A nanobody against a DUF721 domain-containing protein, read one substitution at a time

The surface this binder covers is a mostly apolar patch where a helix meets a neighbouring strand, with positively charged side chains around it. It belongs to a DUF721 domain-containing protein from Elusimicrobiota, and the sequence shown may be one domain of it. The binder is a nanobody, a single antibody domain whose three variable loops (CDR1 to CDR3) do most of the reaching. Every structure and every ranking here comes out of computation; nobody has measured binding, so each outcome is a prediction. Residues are numbered sequentially along each chain as shown.

Target sequence: MKFGQNPKKQWRSSQELDSRFNPLHSRLNQLMILNHVWNRLVGNKSQFWVLKAVKEDTLYVKVKQAVARNELVGYRNQLIAELNKHFETPWIHKIEIQ

Starting nanobody sequence: QVQLQESGGGLVQPGGSLRLSCAASGSSEKVSFVGWYRQDPGKGRELVALIFRDFPEFYAGSVKGRFTISRDNAKNTVYLEMSSLKPEDTAVYYCNAFSFSKSSDFELFWGQGTQVTVSS

Co-folded model of the target and the binder:
């Protein structure tokens, strides 16, 4: 799957060079990909599982309903694994629920 | 303390036009706007358009040629110009932004959404 890829704007192929000269841009690329992939991956659950922050290797997700919270707890490891497939190097290790 | 407020939605006939706005407030720090998403009840959020820093603008195939995203940095506002609207464009539209919280950490912000309804 391609996430709006453009040869001039790289989410995959030239990221190594960009991060060498501009580390902030590399992190921002990761966040753009993460934000997009999260919403696609969780589908209609995006209204209940709201990505609120990313700090280091941890996603912070706000959950609006108790039933949705229990469901997210059960899927955390699967979601982490699926999210990491979209990055050159796995970097998401935890999902914290708020 | 950053808040995003979408506006400009409403009821419009097919073929009509609307202009959505998303204004950031509540902080002297600048936010980095990401773009617009939309969501029907019971469905996932769908990417509509991206406008992020110096990256090329992106449009979902379903809206390319009909929607235009733009930004006014002086007003801390991003816009979505929608033309040739179709019933399938009916959705709640959300803008998205993030800011640095410390070091390389980021906080993501979403507005509460603005309803666009396209029907005769």
């Amino acid at each position: 799957m391609k996430f709006g890829q453009n040869p001039k704007k790289q989410w995959r192929s030239s990221q190594e060079l960009d991060s060498r000269f501009n580390p902030l841009h590399s992190r921002l690329n990761q966040l753009m990909i993460l934000n997009h992939v999260w919403n696609r991956l969780v589908g209609n659950k995006s209204q209940f599982w709201v990505l609120k922050a990313v700090k280091e290797d941890t996603l912070y997700v706000k959950v609006k309903q108790a039933v949705a919270r229990n469901e997210l707890v059960g899927y955390r490891n699967q979601l982490i694994a699926e999210l990491n497939k979209h990055f050159e190097t796995p970097w998401i290790h935890k999902i914290e629920i708020q | 303390q950053v808040q995003l407020q979408e506006s400009g939605g409403g009821l419009v006939q097919p073929g009509g036009s609307l202009r959505l706005s998303c204004a950031a407030s509540g902080s002297s720090e600048k936010v980095s706007f990401v773009g617009w998403y939309r969501q029907d009840p019971g469905k996932g959020r769908e990417l509509v358009a991206l406008i992020f820093r110096d990256f090329p603008e992106f449009y979902a195939g379903s809206v390319k040629g009909r929607f235009t995203i733009s930004r006014d940095n002086a007003k801390n506002t991003v816009y979505l110009e929608m033309s040739s609207l179709k019933p399938e464009d009916t959705a709640v539209y959300y803008c998205n932004a993030f800011s640095f919280s410390k070091s390389s950490d980021f906080e993501l912000f979403w507005g509460q959404g603005t309803q666009v309804t396209v029907s005769s």

On the target, the helix offers R27, L28, L31, M32 and N35, and the strand offers L51, K52, A53, V54 and K55. In the starting design, CDR2 residues L50, F52 and R53 lie against the helix, with F55 near K9. From CDR3, F98, F106 and L108 cover apolar side chains, the backbones of F106 and L108 hydrogen-bond with those of V54 and K52, and D105 sits by K55. This design is the first template.

The first design carries D54N/P56L, both in CDR2, and its predicted affinity falls, so the template stays. In the template, binder residues D54 and P56 make only marginal contact with the target's K9. The model settles on no trustworthy placement for the variant, so there are no new contacts to compare. Replacing D54 with asparagine removes a negative charge near a lysine, which may contribute, but the pair cannot be separated here.

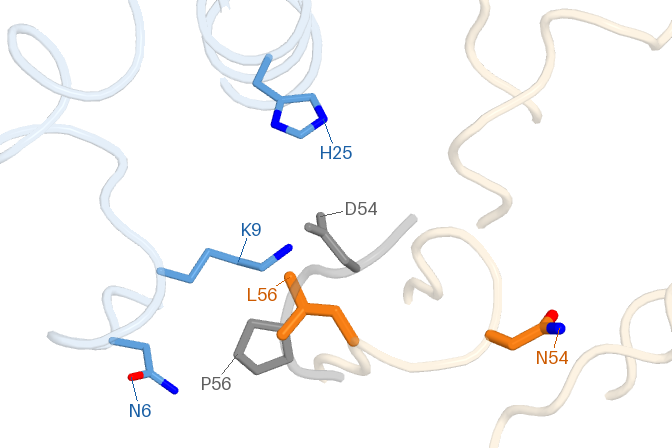
Close-up of D54N/P56L laid onto the earlier design's pose, with the old side chains gray, the new ones orange and target residues N6, K9 and H25 blue. In every panel, a dashed line is a polar contact in that particular model; the description keeps to bonds found in a majority of the models.

P56L is then tested alone on the same template, and is expected to reduce affinity. The proline it replaces has only that slight contact with K9, and again no reliable placement emerges. Leucine is a bulkier, flexible apolar side chain beside a charged one, a plausible but unproven reason. The template is unchanged.

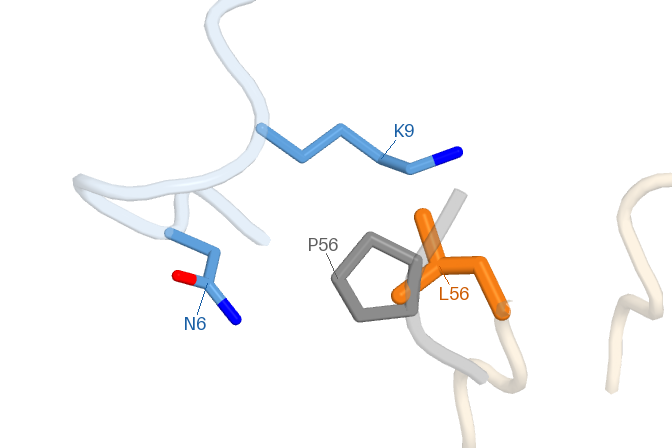
Close-up of P56L laid onto the earlier design's pose, with target residues N6 and K9.

L108G, in CDR3, is inferior to the template by the score and is not kept. L108 covers N35, L51, K52 and A53 of the target, and its backbone pairs with that of K52. The variant's pose is too uncertain to say which contacts survive. Glycine has no side chain to cover an apolar surface, which probably explains the drop.

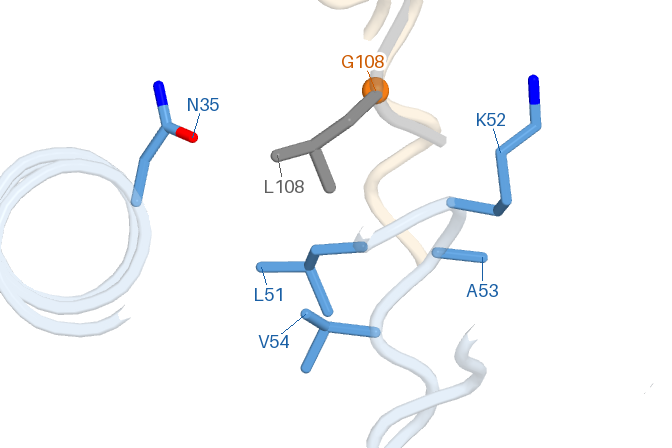
Close-up of L108G laid onto the earlier design's pose, with target residues N35, L51, K52, A53 and V54.

With D105E, also in CDR3, predicted affinity stays about the same, and the template is retained. D105 lies against K55, and its side chain hydrogen-bonds to the backbone of E56. E105 keeps the contact with K55 but loses that hydrogen bond, and the backbone hydrogen bond from the binder's S104 to R27 disappears too. Glutamate preserves the negative charge near K55, which may offset the losses.

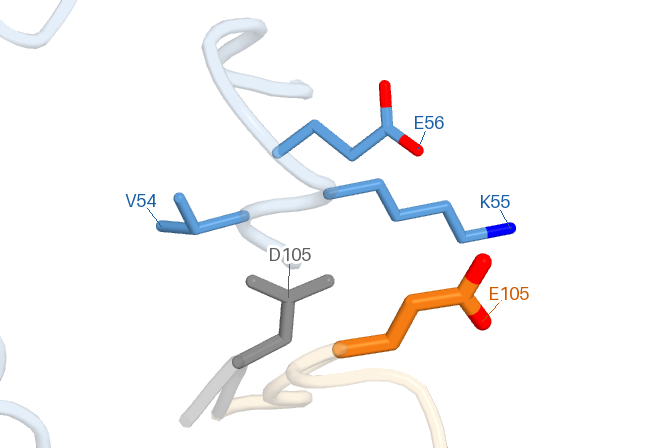
Close-up of D105E, with target residues V54, K55 and E56.

V34I, in CDR1, increases predicted affinity and becomes the new template. Both valine and isoleucine only graze the target's N35. Elsewhere, F106 gains contact with W91, while L108 gives up N35 and A53. These mixed changes don't clearly explain the gain; isoleucine's slightly larger apolar side chain may simply fill the space better.

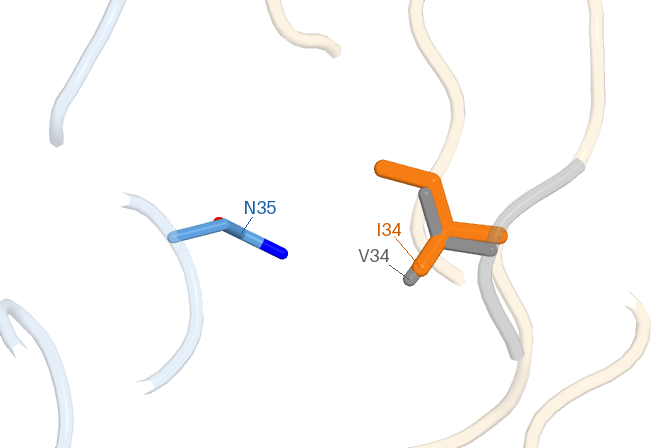
Close-up of V34I, with target residue N35.

S104N/E107D changes two CDR3 positions together. The design is superior to the template by the score and replaces it. Where S104 had only slight contact with R27, N104 lies against it and hydrogen-bonds to it through the binder's backbone. E107 sat loosely near K52 and A53, whereas D107 forms a salt bridge with K55. Opposite charges attract, so the salt bridge is a likely contributor, but the two substitutions are never tested apart.

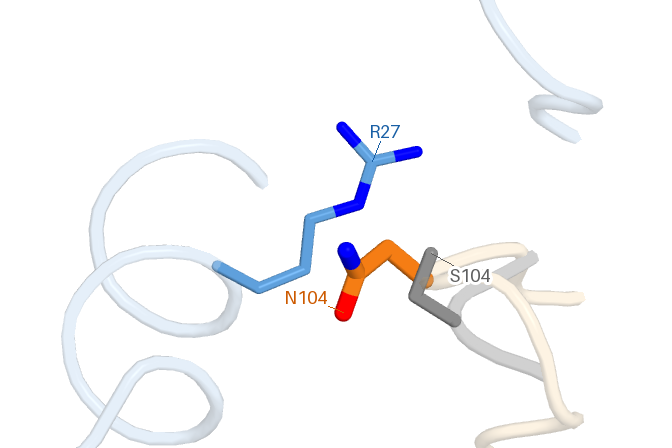
Close-up of S104N from the design S104N/E107D, with target residue R27.

Next comes D105I, and its predicted affinity falls sharply, leaving the template in place. I105 still touches K55, but the side-chain hydrogen bond to the backbone of E56 is gone. So are N104's backbone hydrogen bond to R27 and D107's salt bridge with K55. Isoleucine has neither charge nor hydrogen-bonding groups to offer beside a lysine, which is the likely problem.

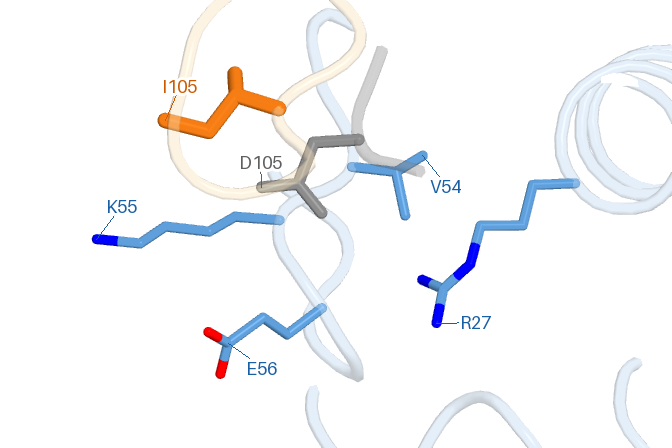
Close-up of D105I, with target residues R27, V54, K55 and E56.

F55I/D105A joins a CDR2 substitution to one in CDR3, and is expected to reduce affinity greatly; it is set aside. In the current template F55 rests on W11 and H25, while I55 has no steady contact with the target. A105 still touches K55 but cannot hydrogen-bond to E56. The whole pose shifts, and N104's contacts with R27 and the D107 to K55 salt bridge are lost. Losing the acid at 105 probably matters, as it seemed to with isoleucine, but the share due to F55I is unknown.

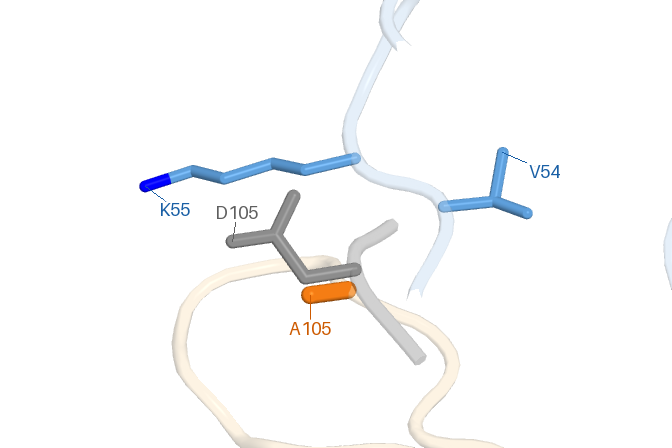
Close-up of D105A from the design F55I/D105A, with the old binder laid onto the new pose and target residues V54 and K55.

L108F, which puts an aromatic ring in CDR3, gives a design whose predicted affinity decreases, and the template stands. F108 keeps L108's contacts with L31, L51 and K52, keeps the backbone pairing with K52, and even adds A53. The contacts therefore don't explain the result. A larger, rigid ring may fit less comfortably than leucine.

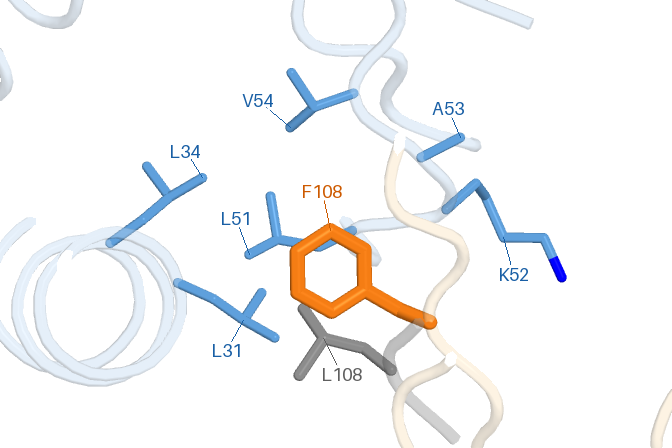
Close-up of L108F, with target residues L31, L34, L51, K52, A53 and V54.

L50Y, in CDR2, is far inferior by the score, so the template does not change. L50 touches W11 and M32; Y50 keeps only M32. Other residues rearrange: F33 reaches M32, F52 reaches H25 and R53 reaches L24, but I34 and F52 leave M32, and R45 loses its backbone hydrogen bond to S46. Tyrosine is larger and more polar than leucine, which may suit this apolar spot poorly.

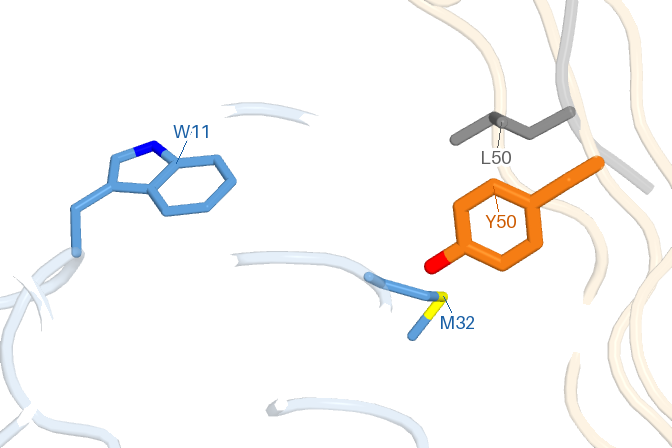
Close-up of L50Y, with target residues W11 and M32.

I34N/L50V alters CDR1 and CDR2 at once, and predicted affinity drops steeply; the template is kept. Both original side chains lie against M32, and L50 also against W11. N34 and V50 are left with marginal contact with M32. F98 no longer reaches L28, L108 no longer reaches L31, and N104's backbone hydrogen bond to R27 goes. A polar side chain at 34 and a shorter one at 50 both offer less apolar cover, though their effects cannot be divided.

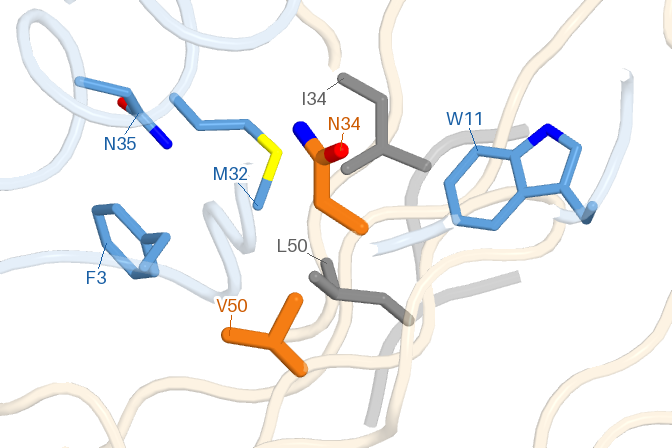
Close-up of I34N/L50V, with target residues F3, W11, M32 and N35.

N104D/F106Y, two CDR3 changes, is expected to reduce affinity by a wide margin and is not adopted. D104 gains a salt bridge with R27 and a backbone pairing with E56. Y106 retains R27, L31 and the backbone pairing with V54, and adds L28, but its side chain leaves L34, V54 and W91. Tyrosine's polar hydroxyl may be unwelcome in such apolar surroundings. The new salt bridge evidently does not rescue the design, but which substitution does the harm is unresolved.

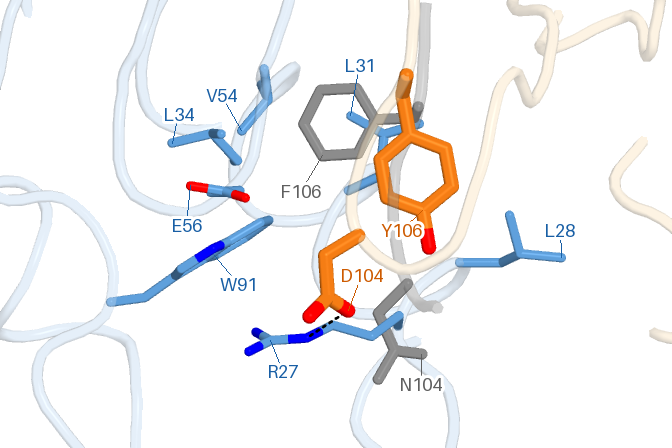
Close-up of N104D/F106Y, with target residues R27, L28, L31, L34, V54, E56 and W91.

F55M/L108F pairs a CDR2 change with the phenylalanine already seen at 108. By the score it is far inferior, and the template holds. M55 leaves W11 and H25 for R20 and F21, F108 touches all that L108 did plus N35 and A53, and the D107 to K55 salt bridge is lost. L108F alone costs less against this same template, so the extra loss goes with F55M, perhaps because methionine lacks an aromatic ring to set against W11 and H25.

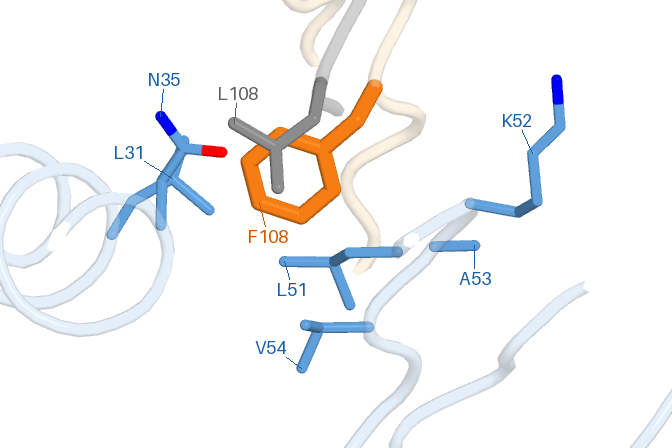
Close-up of L108F from the design F55M/L108F, with target residues L31, N35, L51, K52, A53 and V54.

I34L/N96R combines CDR1 and CDR3, and its predicted affinity falls by a large amount, so nothing is carried forward. L34 loses I34's contact with M32 and only grazes N35. R96 keeps N96's hydrogen bond to N35 and adds one to the backbone of L51. Yet the pose shifts, and the hydrogen bonds from Q39 and R45 to S46 vanish. Arginine's bulk and charge may force that shift, but leucine at 34 could equally share the blame.

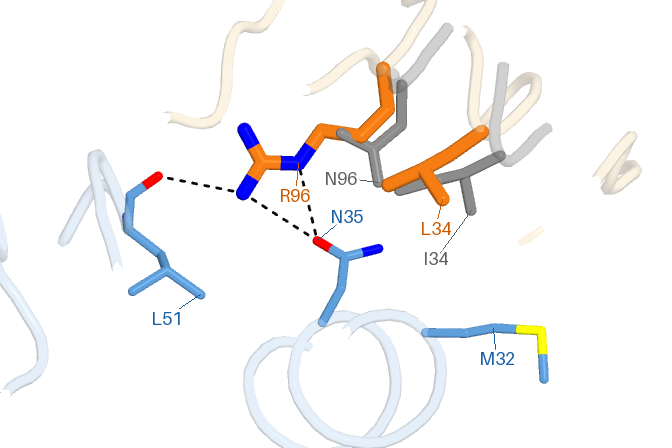
Close-up of I34L/N96R, with target residues M32, N35 and L51.

R53N/N96S, in CDR2 and CDR3, leaves predicted affinity essentially level, and the template remains. R53 gives up L28 and N96 its hydrogen bond to N35; neither replacement has a steady target contact. F52 also leaves M32, and N104 leaves R27. In exchange, R45 makes a backbone hydrogen bond to N39, S103 makes one to R27, and F100 reaches L31. These gains may balance the losses.

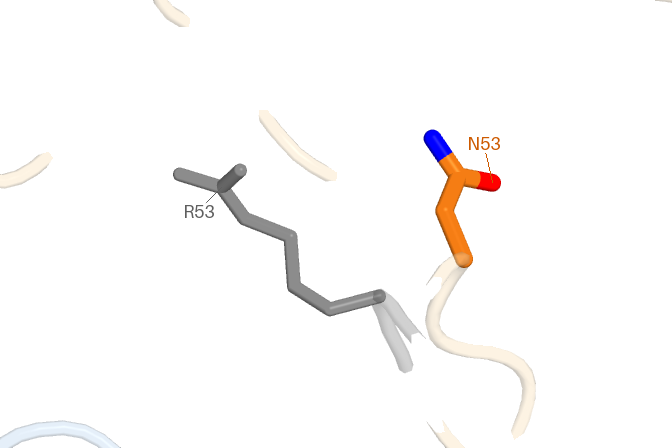
Close-up of R53N from the design R53N/N96S, with the old binder laid onto the new pose and no target residue close enough to be drawn.

F98I, in CDR3, raises predicted affinity, and the design becomes the template. F98 touches L28 and L31, while I98 keeps only L31. Around it, F55 now reaches L28, R53 reaches L24, and R45's backbone hydrogen bond moves from S46 to N39, though I34 and F52 leave M32. A smaller side chain that is still apolar may give its neighbours room to settle.

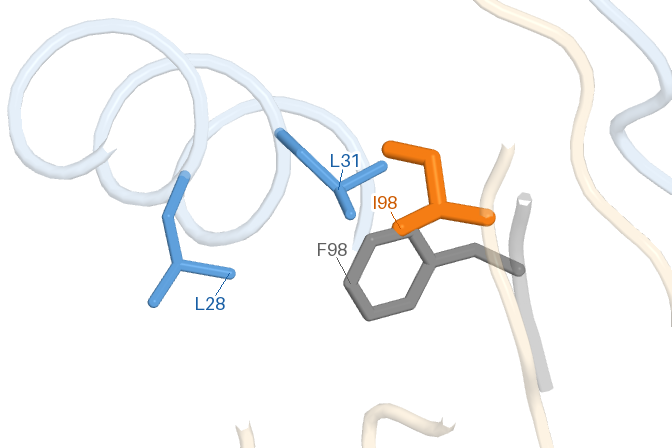
Close-up of F98I, with target residues L28 and L31.

That last template is the best design overall. It carries V34I, F98I, S104N and E107D, and its predicted affinity is far above the starting design's, with a confidently modelled interface.

Final nanobody sequence: QVQLQESGGGLVQPGGSLRLSCAASGSSEKVSFIGWYRQDPGKGRELVALIFRDFPEFYAGSVKGRFTISRDNAKNTVYLEMSSLKPEDTAVYYCNAISFSKSNDFDLFWGQGTQVTVSS

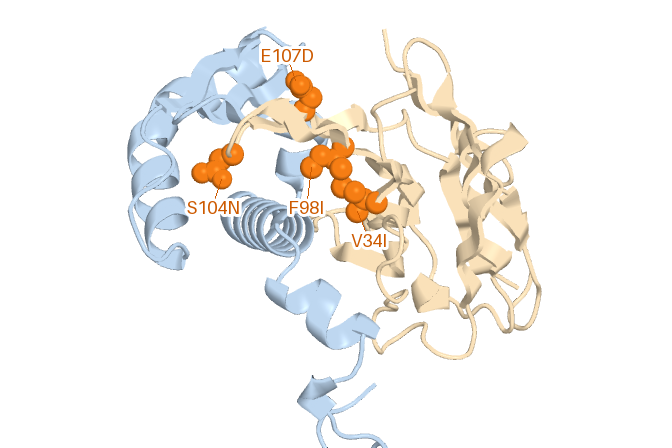
The whole final complex, with the target pale blue, the binder pale orange and the side chains that differ from the start shown as orange spheres.

What this target wants, as far as the predictions go, is an apolar core with acids at its edge. Against the helix, they favor isoleucine at binder position 34 and at 98, and leucine at 50, where tyrosine fares badly. Phenylalanine at 55 looks worth keeping, since both designs that replace it drop sharply, though always with a second change. At 108, leucine is preferred to both glycine and phenylalanine: the side chain should be apolar, but not a larger ring. Phenylalanine at 106 covers L31, V54 and W91, and the one design with tyrosine there does poorly, again in company.

Near K55, position 105 needs an acid: aspartate and glutamate score alike, while isoleucine alone, and alanine in a pair, do much worse. Aspartate at 107 adds a salt bridge to the same lysine, and it came in together with asparagine at 104, so the two are best kept together. Positions 53 and 96 seem more forgiving, as asparagine and serine there change little as a pair, but arginine at 96 is a risk. Proline at 56 is better left alone. Above all, the predictions favor avoiding polar groups in the apolar core, the loss of the acid beside K55, and the assumption that one more contact always means a better binder.